The starting design is a 76-residue helical minibinder, set against a YCII-related domain-containing protein from Aspergillaceae. Nothing here was measured in a lab: both the structures and the effect of each swap are a computer model's predictions.

The target, which may be one domain of that protein: MSSAPAKREFLCILPDKPGAQAKRLEVRPNHLEGVKPLVASGAIVAGGAMLNAHPADGETPSFKGSMMLAVAENEAQVLELLSKDIYTVSGVWDLENAQIIPFKSAVREAL

The starting binder: NELEEEVKIMQKVADDIAELAERVFKEGLDPDEYKKKAIEYLRENLNPEQFERGVDLLRIFFRVFSRMAQNPAYFQ

From the binder's first helix, Leu3, Val7 and Met10 cover a greasy patch at target Ile86 and Val89, while Gln11 and Asp15 engage target Lys84. From its third helix, Ile60, Phe61 and Val64 gather around target Leu79, and Arg59 and Arg63 reach target Glu96. Each step changes binder residues in the template, meaning the best design so far.

Step 1 pairs Val7→Met with Arg53→Asn, and is expected to hurt. Methionine keeps target Ile86 but loses Val89. Arg53 hydrogen-bonds to the target backbone at Val89 and Ser90, whereas the shorter asparagine reaches only Val89. The starting design stays as the template.

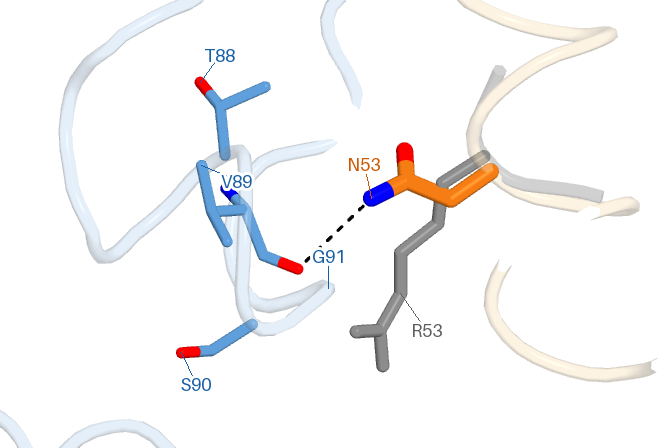
Arg53→Asn near target Val89, Ser90 and Gly91, with the old side chain gray, the new one orange and target residues blue. Each close-up shows one of several predicted models, with close polar atoms joined by dashes; the description keeps to bonds found in a majority of the models.

Step 2 combines Leu3→Glu, Ala14→Val, Ile60→Thr and Phe61→Leu, a set expected to hurt badly. The binder shifts, and although Val14 gains contact, Glu3 leaves target Ile86 and positions 60 and 61 both lose target Leu79. The arginine links to target Glu96 go too. Thinner hydrophobic packing is a plausible cause.

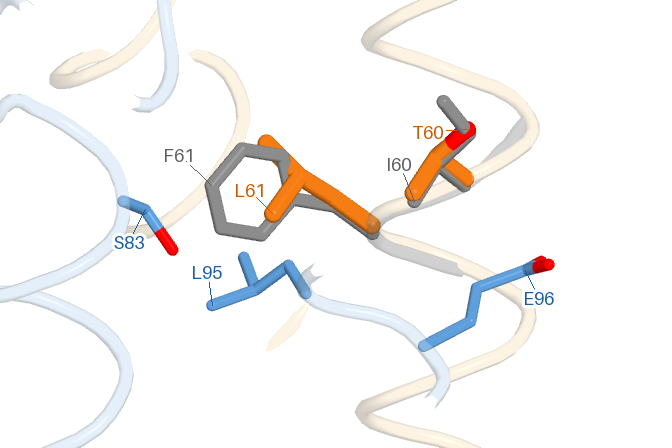
Phe61→Leu and Ile60→Thr near target Ser83, Leu95 and Glu96, with the old binder overlaid on the new pose.

In step 3, Gln11→Arg, Ala14→Ser, Arg59→Leu and Arg63→His are together expected to hurt. Arg11 preserves glutamine's contacts, and Ser14 adds a hydrogen bond to target Ser83. However, replacing the two arginines removes a salt bridge and a backbone hydrogen bond to target Glu96, which probably outweighs that gain.

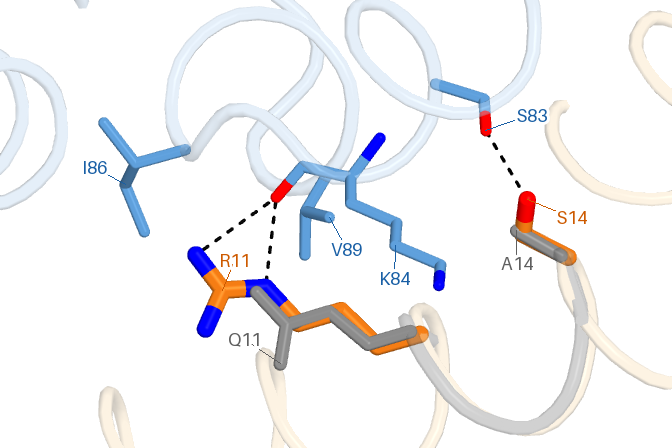
Gln11→Arg and Ala14→Ser beside target Ser83, Lys84, Ile86 and Val89.

Step 4 brings Leu3→Lys, Ala14→Asp, Arg63→Glu and Phe65→Leu. These are expected to hurt severely. The binder can no longer be placed reliably, so there are no contacts to explain the result.

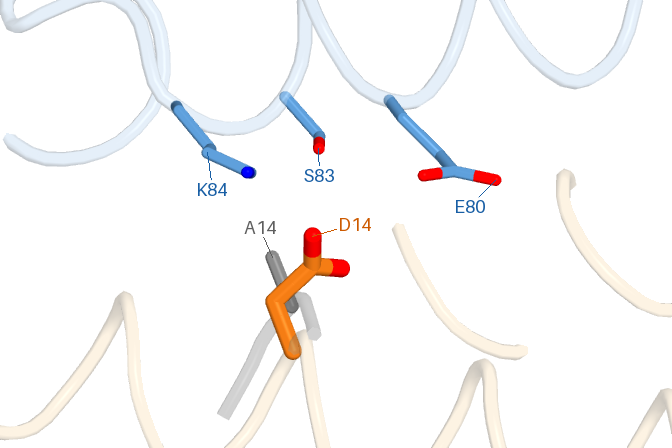
Ala14→Asp near target Glu80, Ser83 and Lys84, with the variant overlaid on the earlier pose.

Met10→Ile, Ile60→Leu, Arg63→Lys and Phe65→Leu make up step 5, which is expected to hurt a great deal. Ile10 still meets target Val89, but Leu60 loses target Leu79 and Leu65 only grazes target Ala76. Positions 59 and 63 both release target Glu96. Similar chemistry is apparently not enough when side-chain shapes change.

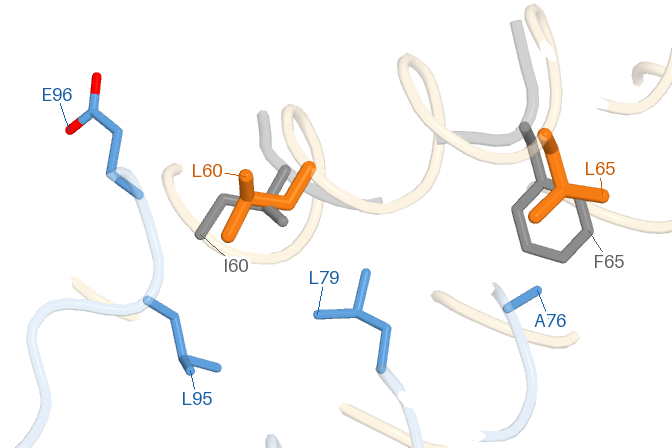
Ile60→Leu and Phe65→Leu with target Ala76, Leu79, Leu95 and Glu96.

Step 6 tries Leu3→Phe and Ala18→Leu, with little change expected. The ring adds target Val27 and Asn30 to the existing contact with Ile86, and Leu18 lies against target Glu80 as alanine does. The extra contact brings no clear benefit, and neither swap is kept.

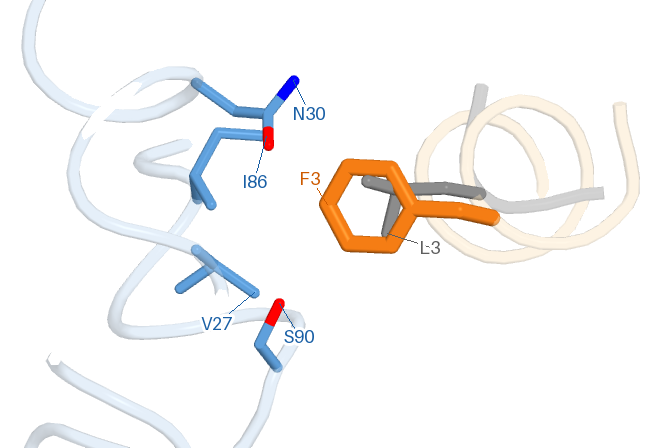
Leu3→Phe among target Val27, Asn30 and Ile86.

Step 7 introduces Val7→Leu, Glu22→Lys, Asp56→Glu and Phe65→Tyr, and is expected to help. In a shifted pose, Leu7 trades target Val89 for Asn30 while keeping Ile86. The longer Glu56 forms a salt bridge with target Lys17, and Tyr65, with its added hydroxyl, hydrogen-bonds to target Glu80. Lys22 has no lasting partner. The new polar pairings may drive the gain, but no swap can be singled out. All four enter the template.

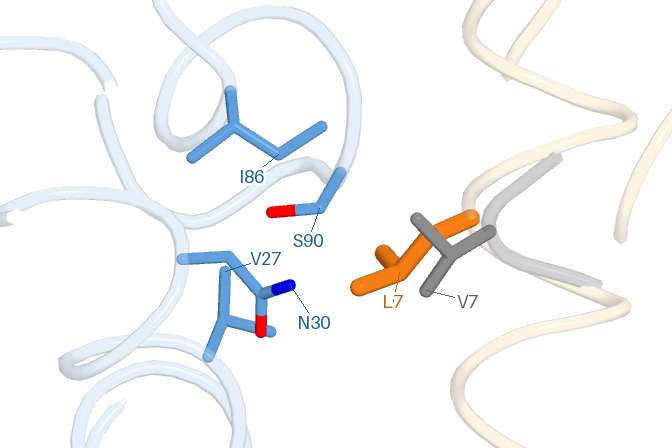
Val7→Leu near target Val27, Asn30 and Ile86, with the old binder overlaid on the new pose.

Step 8 is Glu56→Lys alone, and it is expected to hurt. The salt bridge with target Lys17 gives way to two neighboring positive charges, and the binder moves. Lys56 does touch target Glu96, but the target's lysine appears to be the more important partner. Glu56 stays.

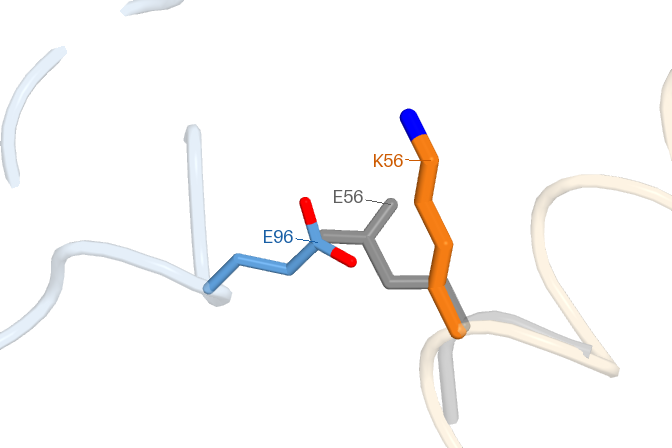
Glu56→Lys beside target Glu96, with the old binder overlaid on the new pose.

For step 9, Gln11→Arg and Arg67→His, the expected effect is neutral. Arg11 gains a hydrogen bond to the backbone of target Lys84, while His67 gives up a salt bridge with target Glu75 and rests on Ala76. Gain and loss may cancel, and the template is unchanged.

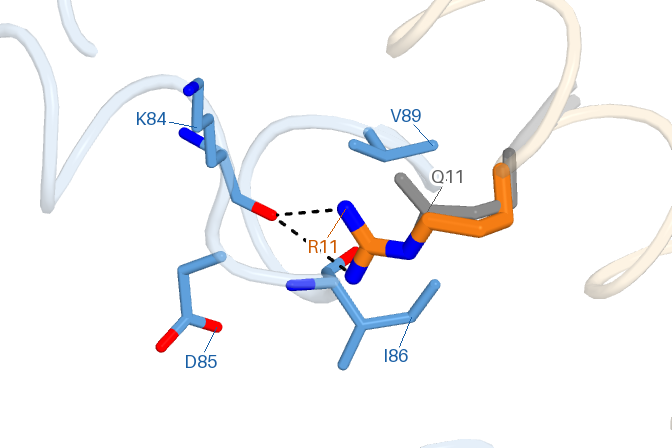
Gln11→Arg near target Lys84, Asp85 and Ile86.

Step 10 makes the swap Leu42→Phe, which is expected to neither help nor hurt. The position lies in the binder's second helix, where neither side chain holds on to the target. The pose shifts without a net benefit, so Leu42 remains.

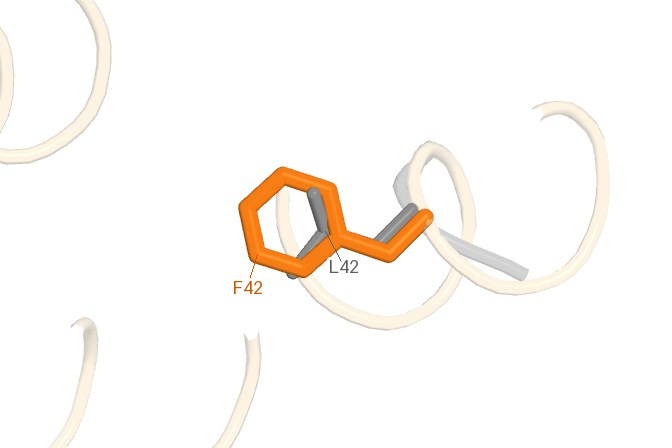
Leu42→Phe, with the old binder overlaid on the new pose and no target residue near enough to draw.

Step 11 couples Ile60→Arg with Phe61→Val, and is expected to hurt sharply. As the binder moves, Arg60 hydrogen-bonds to the target backbone at Leu95, Glu96 and Ala98, and position 61 exchanges target Ser83 and Lys84 for Leu79. The new bonds may not repay the cost of putting a charge in a greasy site and removing a large ring.

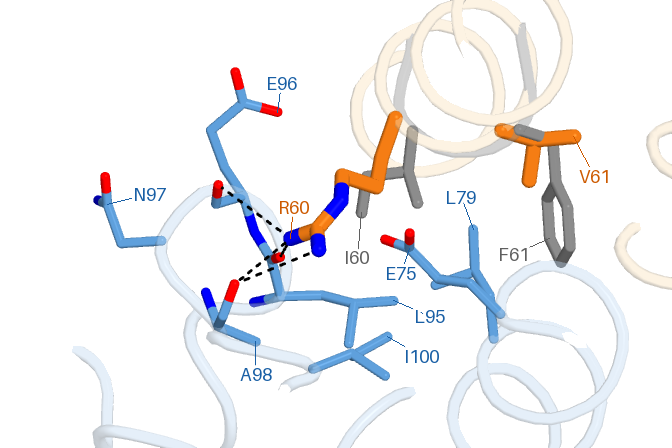
Ile60→Arg and Phe61→Val near target Leu79, Leu95, Glu96 and Ala98, with the old binder overlaid on the new pose.

Leu7→Asn, Ala14→Trp, Arg53→Asp and Val64→Arg arrive together in step 12, and are expected to hurt badly. No trustworthy pose emerges, so the cause is unresolved. All four positions touch the target in the template, and each changes drastically in size, polarity or charge.

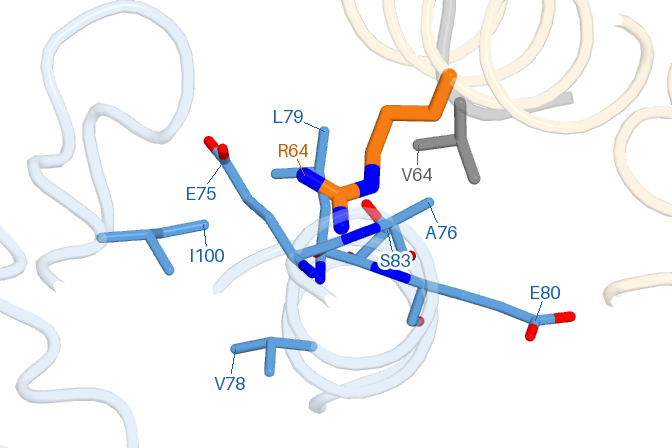
Val64→Arg near target Glu75, Leu79 and Glu80, with the variant overlaid on the earlier pose.

Step 13, Val64→Ile, is expected to hurt. Valine touches target Leu79 and Glu80, while isoleucine keeps only Leu79. The binder's Tyr65 and Met68 also lose their packing against target Glu80, suggesting that one extra methyl group disturbs a close fit.

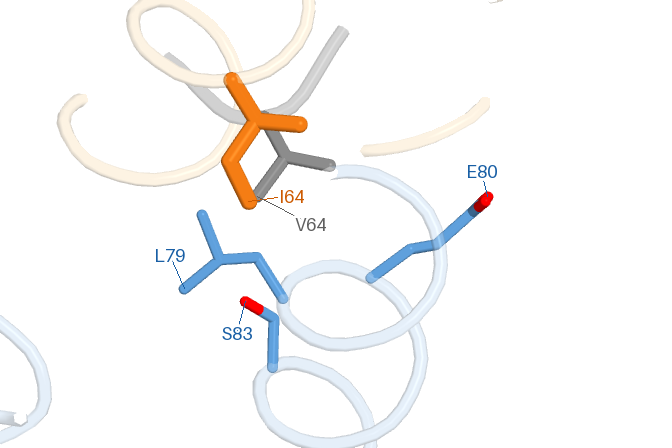
Val64→Ile beside target Leu79, Glu80 and Ser83.

With Gln11→Glu in step 14, essentially no change is expected. Glutamine only brushes the target in this template, and glutamate settles against target Ile86. The position seems tolerant of charge, and Gln11 stays.

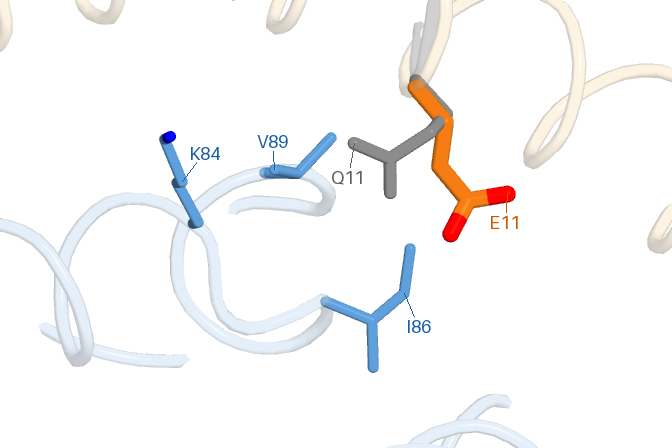
Gln11→Glu near target Lys84, Ile86 and Val89.

Step 15 applies Leu7→Val, Ile60→Thr, Val64→Ile and Met68→Leu, a combination expected to hurt greatly. The pose shifts: Val7 loses target Asn30, Thr60 leaves target Leu95 for Glu96, and Ile64 and Leu68 find new neighbors. Ile64 is already unfavorable alone, and a small polar residue at 60 may deepen the loss.

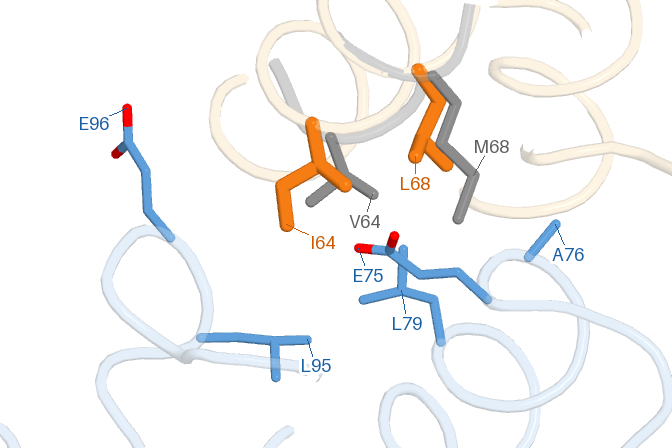
Val64→Ile and Met68→Leu near target Glu75, Leu79 and Leu95, with the old binder overlaid on the new pose.

Step 16 is Met10→Leu, and it is expected to help. Both side chains merely skim target Val89, though leucine also approaches Ser90, and the binder's Arg53 now leans on that serine. These small changes do not fully explain the gain. Leu10 joins the template.

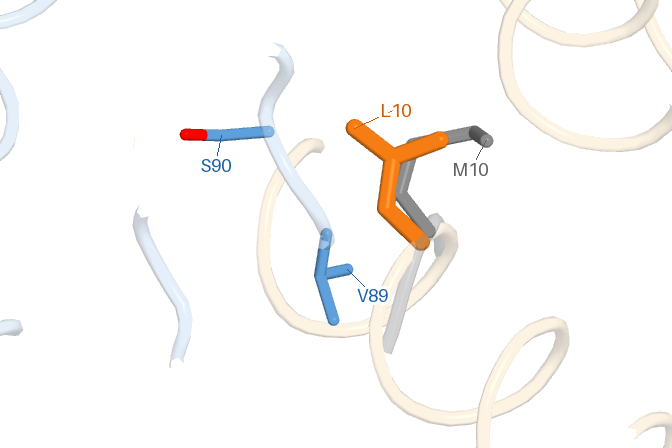
Met10→Leu beside target Val89 and Ser90.

In step 17, Leu10→Phe, Glu56→Ala, Leu57→Asn and Tyr65→Gln are expected to hurt severely. Phe10 reaches target Val89, but Ala56 cannot pair with target Lys17, and Gln65 loses the hydrogen bond to target Glu80. Asn57 replaces packing against target Thr88 and Val89 with a backbone hydrogen bond. These losses probably add up, and the set is dropped.

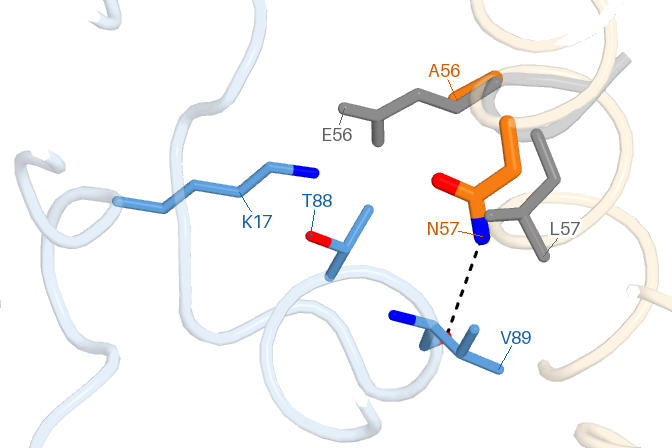
Leu57→Asn and Glu56→Ala with target Lys17, Thr88 and Val89.

Step 18 pairs Ala18→Val with Tyr74→Phe, and is expected to help. Where alanine scarcely reaches target Lys84, valine rests against both it and Glu80. As the pose shifts, the binder's loop residue 74 moves from target Asn74 onto Glu75, Ala76 and Leu79, forming a backbone-to-backbone hydrogen bond with Ala76. Losing the hydroxyl may suit this greasier spot, though either swap could carry the gain. Both are kept.

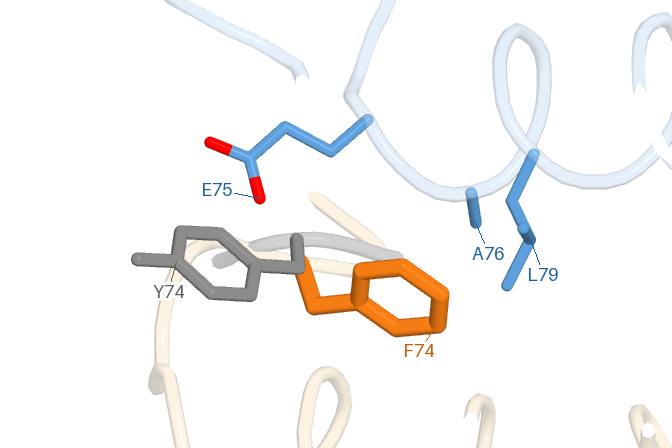
Tyr74→Phe near target Glu75, Ala76 and Leu79, with the old binder overlaid on the new pose.

That template is the best design overall, with a predicted interface far better than the starting one. It carries Val7→Leu, Met10→Leu, Ala18→Val, Glu22→Lys, Asp56→Glu, Phe65→Tyr and Tyr74→Phe. In its confidently modelled pose, Lys22 now forms a salt bridge with target Glu80, and Tyr65 lies against target Leu79.

The final binder: NELEEELKILQKVADDIVELAKRVFKEGLDPDEYKKKAIEYLRENLNPEQFERGVELLRIFFRVYSRMAQNPAFFQ

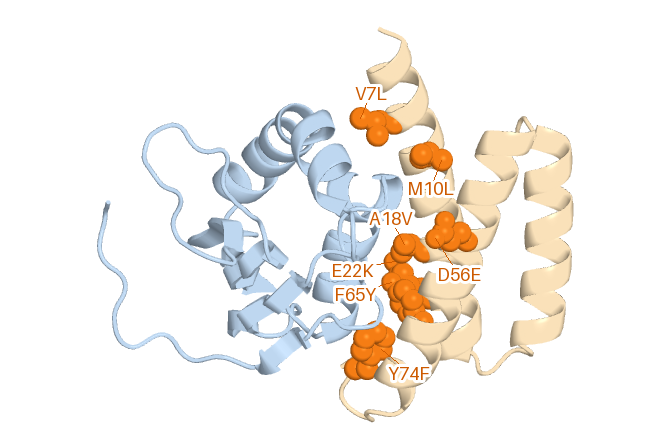
The final complex, with the target pale blue, the binder pale orange and side chains that differ from the start as orange spheres.

Against this target, the predictions favor closely fitted hydrophobic side chains over two patches. Binder Ile60, Phe61 and Val64 cover the area around target Leu79 and Leu95, backed by aromatic rings at binder positions 65 and 74. Leucines at 7, 10 and 57 cover target Ile86 and Val89. Around these patches, the favored charges are complementary: binder Glu56 for target Lys17, Asp15 for target Lys84, Lys22 for target Glu80 and Arg63 for target Glu96. Binder Arg53 adds a hydrogen bond to the target backbone, while positions 11 and 42 tolerate some variation.

The clearest things to avoid in the binder, each tested alone, are lysine at 56 and the bulkier isoleucine at 64. On the less direct evidence of combined swaps, the predictions also favor keeping Ile60, Phe61, the arginines at 53 and 63, and a ring at 65.